# Designing a minibinder for a Eubacteriales cyclic nucleotide-binding domain-containing protein

Target sequence: MVKDLRTFPMLAELKDGELEKLSVLMREEIFPAGSRIIEEGDVGDTMYFLLEGTVEILKTTLYGEEYVCATLIDEYSCVFGEIALIDHDRRSATVRAKTDCRTFSISAEDFREYCMENPSAGCRLLMFIAGNLCRNLRQENENLMKVYQALIDEIENMD

Starting binder: GSSSELSEKERAELVKLLEEFKAAVEANQKGSPDPAVAAAAKFLKEARKTGMGLLAHYELMAAVRRFAKETGNKKFSVELLRRTMQL

Folding the sequences together gives this model.
Amino acid sequence: MVKDLRTFPMLAELKDGELEKLSVLMREEIFPAGSRIIEEGDVGDTMYFLLEGTVEILKTTLYGEEYVCATLIDEYSCVFGEIALIDHDRRSATVRAKTDCRTFSISAEDFREYCMENPSAGCRLLMFIAGNLCRNLRQENENLMKVYQALIDEIENMD
Amino acid sequence: GSSSELSEKERAELVKLLEEFKAAVEANQKGSPDPAVAAAAKFLKEARKTGMGLLAHYELMAAVRRFAKETGNKKFSVELLRRTMQL
Repeated sequence: MVKDLRTFPMLAELKDGELEKLSVLMREEIFPAGSRIIEEGDVGDTMYFLLEGTVEILKTTLYGEEYVCATLIDEYSCVFGEIALIDHDRRSATVRAKTDCRTFSISAEDFREYCMENPSAGCRLLMFIAGNLCRNLRQENENLMKVYQALIDEIENMD
Repeated sequence: GSSSELSEKERAELVKLLEEFKAAVEANQKGSPDPAVAAAAKFLKEARKTGMGLLAHYELMAAVRRFAKETGNKKFSVELLRRTMQL
């Protein structure tokens, strides 16, 4: 587990002892392709580190139909569900496994307690999460443009 | 998030504007996309007031995708998408 955890950029700089303490709070979870890891509207308190696989973000239309609104292919897609650490609110989107996925998961409560007990590590991890959120905000328009262009390409290639 | 907290009235208004967009697409598919673009702009403007701007873009894309698949009107659909992505 510890060796696999060091492959995450967020965790790579932690000291061995800091990472070992974090690892005992984590669970390895495997999700087959098509399974729903997070459901929109659920009360959730779990954050996930995506070790292997690809996930899709789903939202609901004004008419109640689901659609894929994002493909997580940016370099920070290895962590999802992290908003539960801050928001304590219902899940704003569904996360579905596109492929078979391996994850390490931790409860928001356990993660917050870890950060309080290991403040040097905790500060680094929270700054990394904040950086991801800021990047996502700045890239929101660029990501939307990519989705538009992908749809244009799809339509141009229709038979 | 807060996007799931739209009032019934706010949701109904957004649905109405989206249906107006769809009608404008159908009515103008052999001519200028300008009326459909104007309808899209009106929908997006209203959606942004409630934090639904991103959802509104995805709704517009879904509507144009369906229209393109049903009619085969690639040229109108692509031009409409290029115009709406700028809004």

Every structure and outcome here is a computed prediction, and none comes from an experiment.

## The target's Leu62 loop and C-terminal helix

Q: What happens when the binder has glutamate in place of Arg11, glycine in place of Val15, arginine in place of Glu59 and glutamate in place of Arg65?

A: No real change is expected, and the start remains the running best. Arg59 trades contact with target Thr61 and Leu62 for Tyr63. Glu65 puts a like charge beside target Glu154, but binder Lys69 takes over the salt bridge, perhaps compensating.

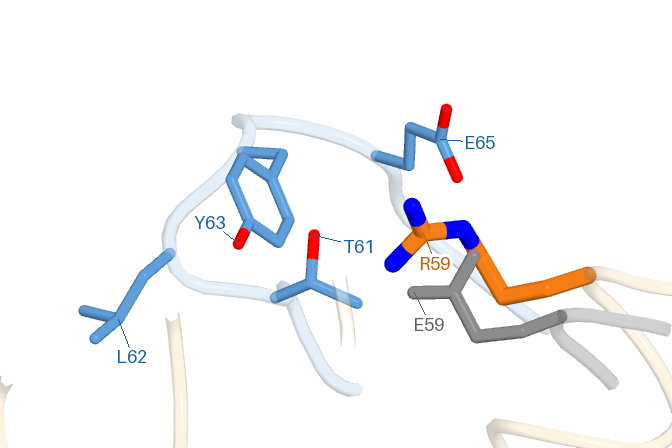
Arginine in place of Glu59 near target Thr61, Leu62 and Tyr63, with the old side chain gray, the new one orange and target residues blue. In every panel, a dashed line is a polar contact in that particular model; a bond that most other predictions lack is treated as absent in the text.

Q: What about lysine in place of Ala23, proline in place of Leu55, leucine in place of Met61 and isoleucine in place of Thr84?

A: The prediction is about level, so none is kept. Leu61, in helix 3, covers target Val147, Tyr148 and Leu151 as methionine did. Ile84 gains contact with target Tyr148, while Pro55 nearly loses target Tyr67.

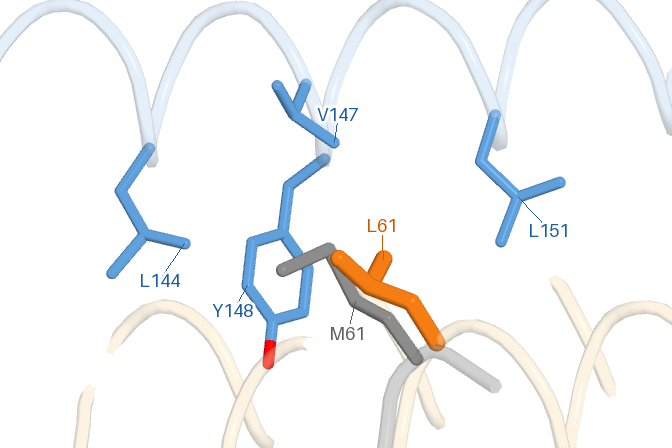
Leucine in place of Met61, with target Val147, Tyr148 and Leu151.

Q: How does the binder fare with leucine in place of Ser7, alanine in place of Ser77 and glutamine in place of Met85?

A: This trial is expected to help and becomes the running best. In helix 4, Ala77 and Gln85 keep their predecessors' contacts. In helix 1, Leu7 reaches target Glu40, while binder Glu10 and Arg11 form salt bridges with target Arg90 and Glu40. This added foothold may explain the gain, though no mutation is tested alone.

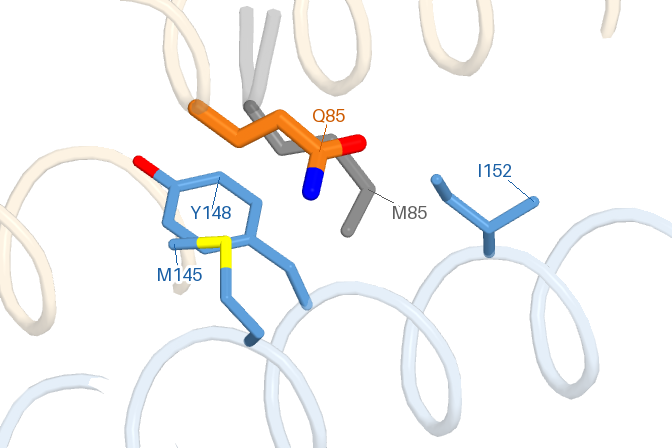
Glutamine in place of Met85, with target Met145, Tyr148 and Ile152.

Q: What follows from isoleucine in place of Val15, leucine in place of Phe43, isoleucine in place of Met61 and methionine in place of Gln85?

A: The set is expected to hurt. Leu43, in helix 2, no longer reaches target Leu62, and Ile61 loses target Leu151. Isoleucine branches close to the backbone, which may limit its reach across this hydrophobic patch.

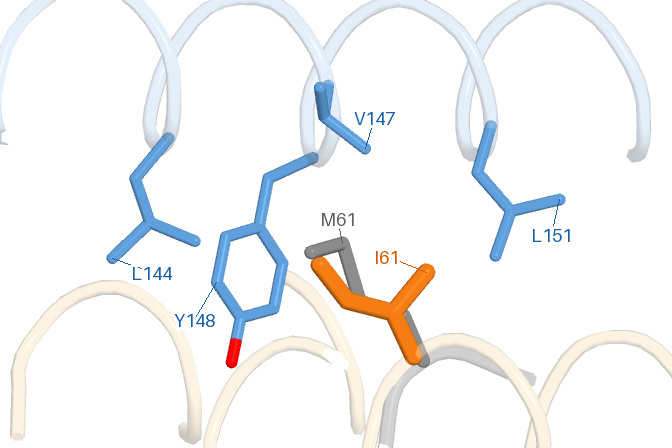
Isoleucine in place of Met61, with target Val147, Tyr148 and Leu151.

## Helix 4 and the target's Glu40 and Arg90 loops

Q: What do glutamate in place of Lys22, glutamate in place of Leu55, isoleucine in place of Thr84 and methionine in place of Gln85 do?

A: They are expected to hurt. Glu55 leaves target Thr61 and Leu62 for Lys59, and nonpolar Ile84 cannot keep threonine's hydrogen bond to target Tyr148. Met85 adds target Gln149, but helix 1 loses its links to target Glu40 and Arg90.

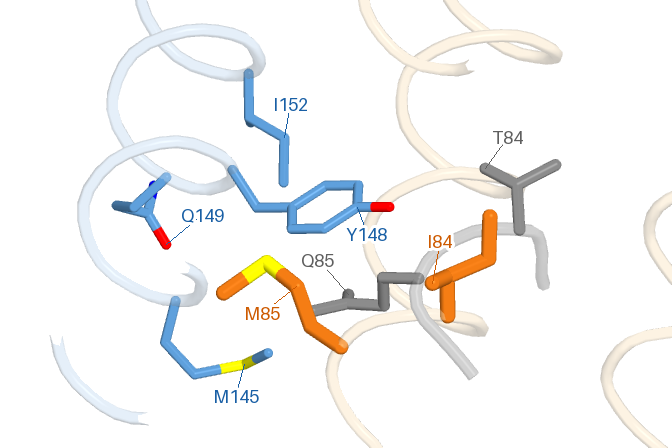
Methionine in place of Gln85 and isoleucine in place of Thr84, with target Met145, Tyr148 and Gln149.

Q: And alanine in place of Ser3, glutamate in place of Leu6, valine in place of Leu7 and arginine in place of Lys74?

A: This combination is expected to hurt. Ala3 lacks the hydroxyl that bonded to target Asp42, and the shorter Val7 meets target Arg90 instead of Glu40. These changes may outweigh Arg74's added hydrogen bond to the backbone of target Glu156.

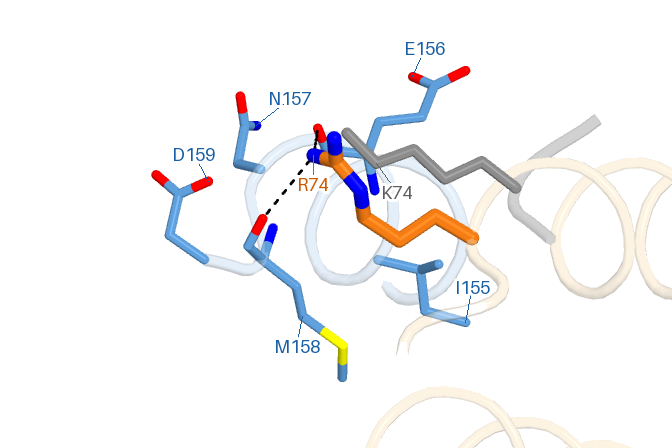
Arginine in place of Lys74, with target Ile155, Glu156 and Met158.

Q: What comes of methionine in place of Arg11, methionine in place of Tyr58, leucine in place of Arg65 and asparagine in place of Leu81?

A: These are expected to hurt badly, and the binder cannot be placed reliably enough to read new contacts. Both arginines had formed salt bridges, and Tyr58 had touched target Val147. Leu81 had nestled among target Tyr148, Leu151 and Ile152, where polar asparagine is probably a poor fit.

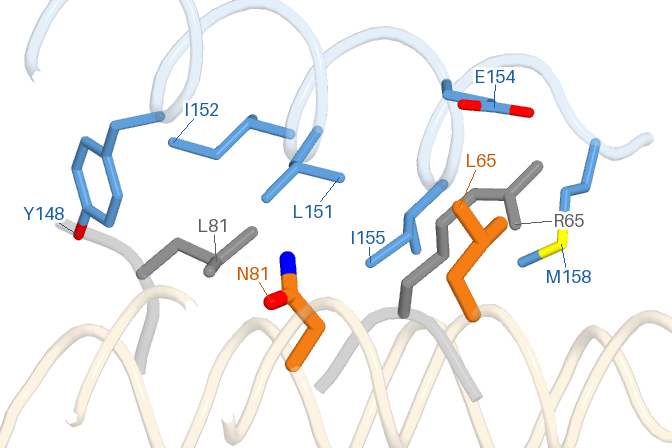
Leucine in place of Arg65 and asparagine in place of Leu81, with target Tyr148, Leu151, Ile152 and Glu154.

Q: How about glycine in place of Leu18, leucine in place of Phe43, histidine in place of Tyr58 and glutamine in place of Arg82?

A: The trial is expected to hurt. Leu43 again falls short of target Leu62, His58 shifts from target Val147 to Tyr67, and Gln82 only grazes target Ile152. Helix 1 also lets go of target Glu40 and Arg90.

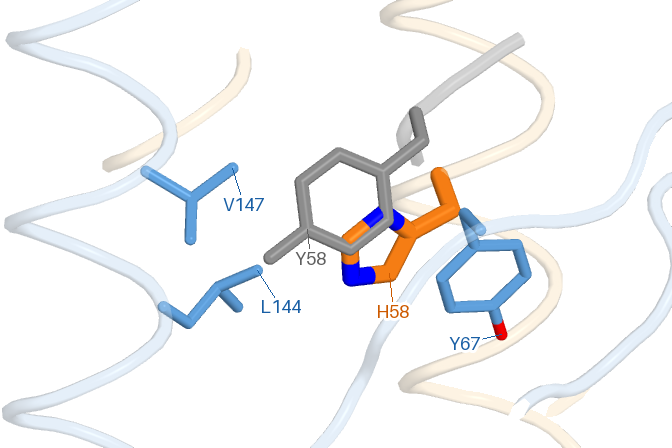
Histidine in place of Tyr58, with target Tyr67, Leu144 and Val147.

Q: What is the effect of tyrosine in place of Leu7, isoleucine in place of Leu18 and valine in place of Gln85?

A: Together they are expected to hurt, which the contacts do not readily explain. Tyr7 hydrogen-bonds to target Glu40 and touches Gly41, Ile18 meets target Leu62, and Val85 keeps glutamine's partners. Elsewhere, binder Val15 loses target Tyr63, and binder Arg65 no longer lies against target Glu154.

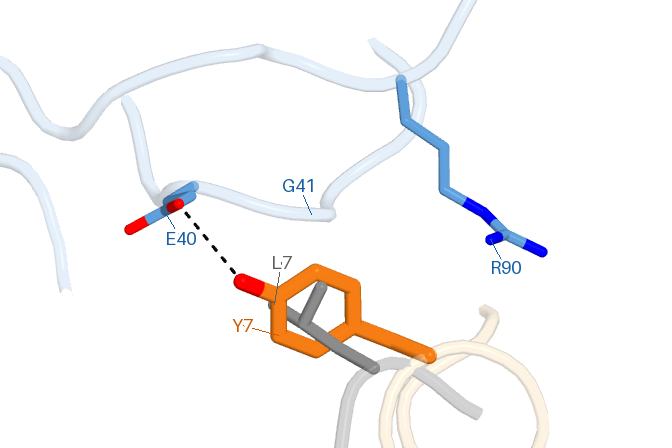
Tyrosine in place of Leu7, with target Glu40, Gly41 and Arg90.

## Around target Tyr148 and Leu151

Q: What happens with isoleucine in place of Phe43, tyrosine in place of His57 and phenylalanine in place of Thr84?

A: They are expected to hurt severely. His57 and Thr84 each hydrogen-bonded to target Tyr148, and neither larger ring does, suggesting that this tyrosine favors a compact polar partner. Ile43 misses target Leu62, and helix 1 loses target Glu40 and Arg90.

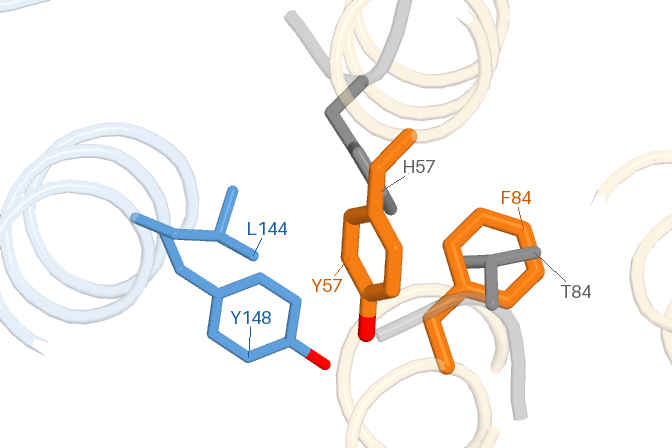
Tyrosine in place of His57 and phenylalanine in place of Thr84, with target Leu144 and Tyr148.

Q: What about glutamate in place of Leu6, valine in place of Thr50, glutamate in place of His57 and leucine in place of Met61?

A: This set is expected to help, and all four mutations enter the running best. Val50, in helix 2, gains a backbone hydrogen bond to target Arg90, and binder Leu7 now also touches target Gly41. Glu57 retains the hydrogen bond to target Tyr148, Leu61 preserves methionine's contacts, and Glu6 has no lasting contact. A firmer hold on the loops is a plausible cause.

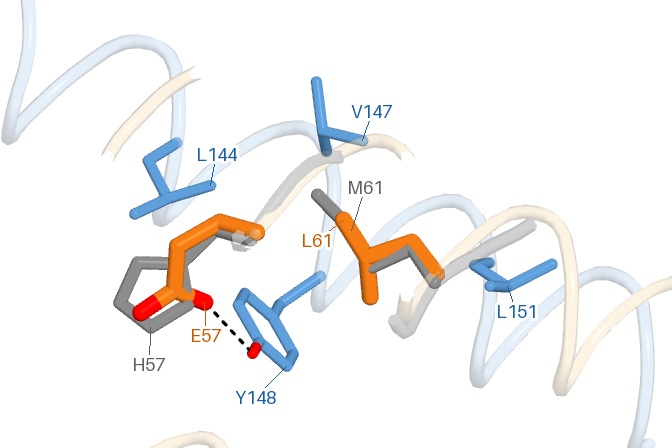
Leucine in place of Met61 and glutamate in place of His57, with target Leu144, Val147, Tyr148 and Leu151.

Q: How do alanine in place of Val50, glycine in place of Arg65 and leucine in place of Ala68 fare?

A: The trio is expected to hurt greatly. Ala50 keeps the backbone bond, but Gly65 gives up target Leu151 and Glu154 and may loosen helix 3. Leu68 loses target Met158, while binder Leu61 and Ala77 lose target Leu151 and Ile155, respectively. The extra bulk at 68 may push the helices apart.

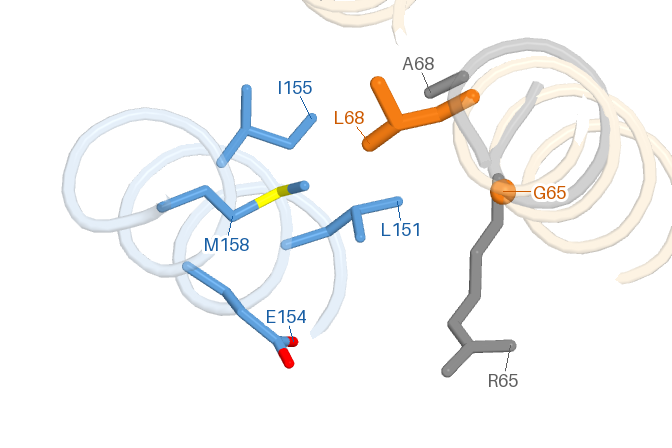
Leucine in place of Ala68 and glycine in place of Arg65, with target Leu151, Glu154, Ile155 and Met158.

## Helices 1 and 3

Q: What results from glycine in place of Arg11, arginine in place of Leu14, lysine in place of Glu57 and glutamine in place of Glu59?

A: These are expected to hurt considerably. Gly11 and Arg14 both leave hydrophobic target Leu62, and binder Ser3 and Leu7 detach from the target's Glu40 loop. Lys57 loses the hydrogen bond to target Tyr148, while Gln59 adds target Thr61.

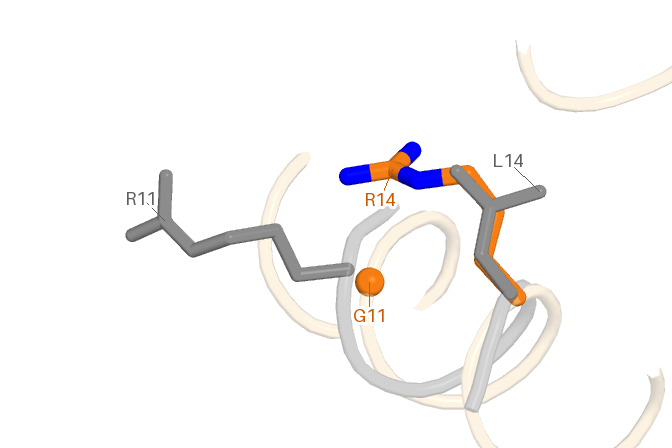
Glycine in place of Arg11 and arginine in place of Leu14, with the old binder laid onto the new pose and no target residue near enough to draw.

Q: And aspartate in place of Ser3, glycine in place of Leu7, phenylalanine in place of Arg11 and glutamate in place of Lys74?

A: The mutations are expected to hurt sharply. Asp3 and Gly7 leave the target's acidic Glu40 loop, and the bonds to target Arg90 vanish. Phe11 keeps target Leu62 but not Thr60. Glu74 loses target Met158 and sits near Asp159, where repulsion is likely.

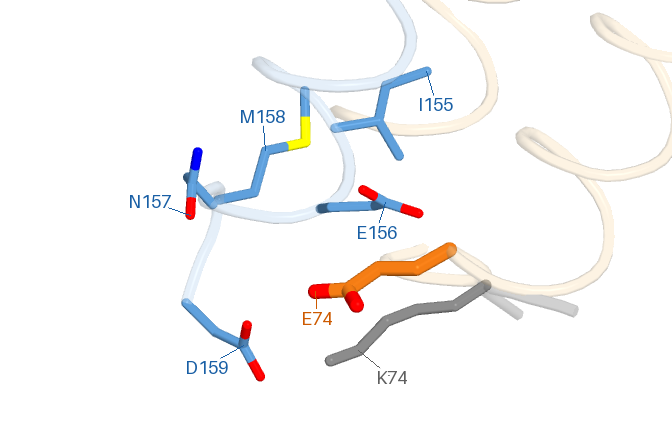
Glutamate in place of Lys74, with target Ile155, Met158 and Asp159.

Q: What do serine in place of Leu7, aspartate in place of Glu59 and isoleucine in place of Leu61 do?

A: They are expected to hurt a great deal. Little Ser7 loses target Glu40 and Gly41, and Ile61 again misses target Leu151. Asp59 gains a hydrogen bond to the backbone of target Leu62, apparently too little to compensate.

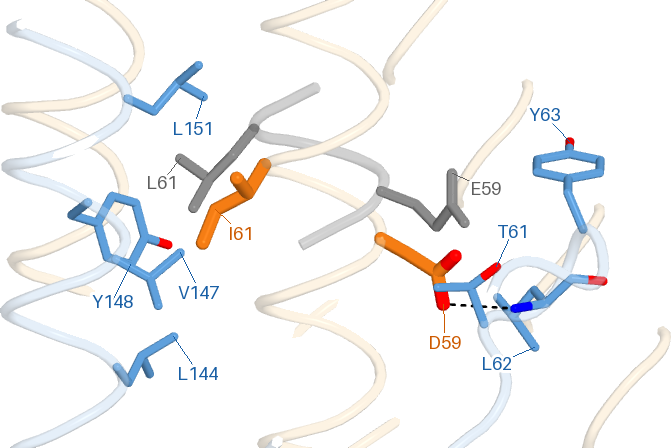
Isoleucine in place of Leu61 and aspartate in place of Glu59, with target Thr61, Leu62, Val147, Tyr148 and Leu151.

Q: How about leucine in place of Ser3, serine in place of Val50 and histidine in place of Glu57?

A: This trial is expected to hurt. His57 keeps the hydrogen bond to target Tyr148, so the cost probably lies at the loops. Leu3 cannot bond to target Asp42, Ser50 only skims target Arg90, and binder Leu7 loses its contacts.

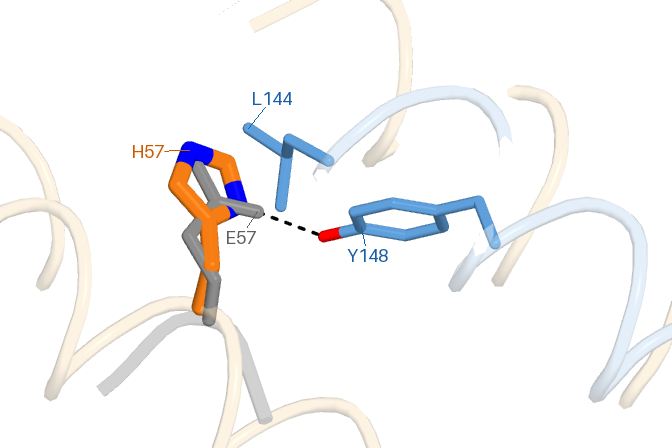
Histidine in place of Glu57, with target Leu144 and Tyr148.

Q: What follows from alanine in place of Glu59, glutamate in place of Leu61 and lysine in place of Arg65?

A: The set is expected to hurt heavily. Lys65 preserves arginine's contacts, but Ala59 nearly loses target Leu62. Glu61 brings charge into a hydrophobic patch, the likeliest cause, and loses target Val147 and Tyr148. Binder Glu57 and Leu81 also lose their hold on that tyrosine.

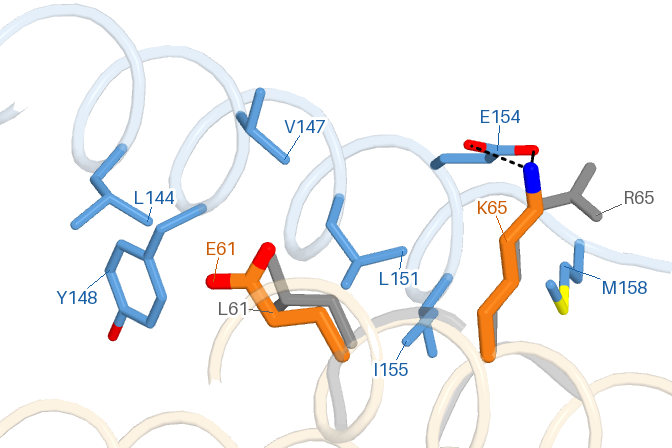
Lysine in place of Arg65 and glutamate in place of Leu61, with target Val147, Tyr148, Leu151 and Glu154.

## What this target wants

The best design combines the mutations of the third and eleventh trials. Its modelled interface is confident, and it is predicted to bind far better than the start.

Final binder: GSSSEELEKERAELVKLLEEFKAAVEANQKGSPDPAVAAAAKFLKEARKVGMGLLAEYELLAAVRRFAKETGNKKFAVELLRRTQQL

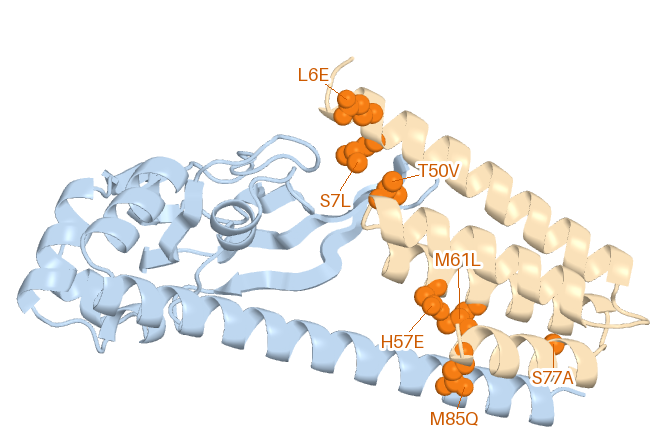
The final complex, with the target pale blue, the binder pale orange and side chains that differ from the start as orange spheres.

Because mutations come in groups, preferences at single positions are inferences.

Along the target's C-terminal helix, the predictions favor a hydrophobic core of binder Tyr58, leucine or methionine at 61, Val78 and Leu81, with small side chains at 68 and 77. Around it, they favor glutamate or histidine at 57 to bond with target Tyr148, a long side chain such as arginine at 65 across target Leu151, and Lys74 near the acidic terminus.

At the loops, they favor binder Arg11, Leu14, Val15, Phe43 and Leu55 around target Leu62. They also favor Ser3 and Leu7 against target residues 40 to 42, and Glu10 and Val50 beside target Arg90.

They disfavor isoleucine or charge at binder position 61, a polar residue at 81, large rings at 57 and 84, smaller side chains at 7 and 43, glycine at 65 and an acid at 74. Extra contact with target Tyr63 does not appear to make up for losing the Glu40 and Arg90 loops.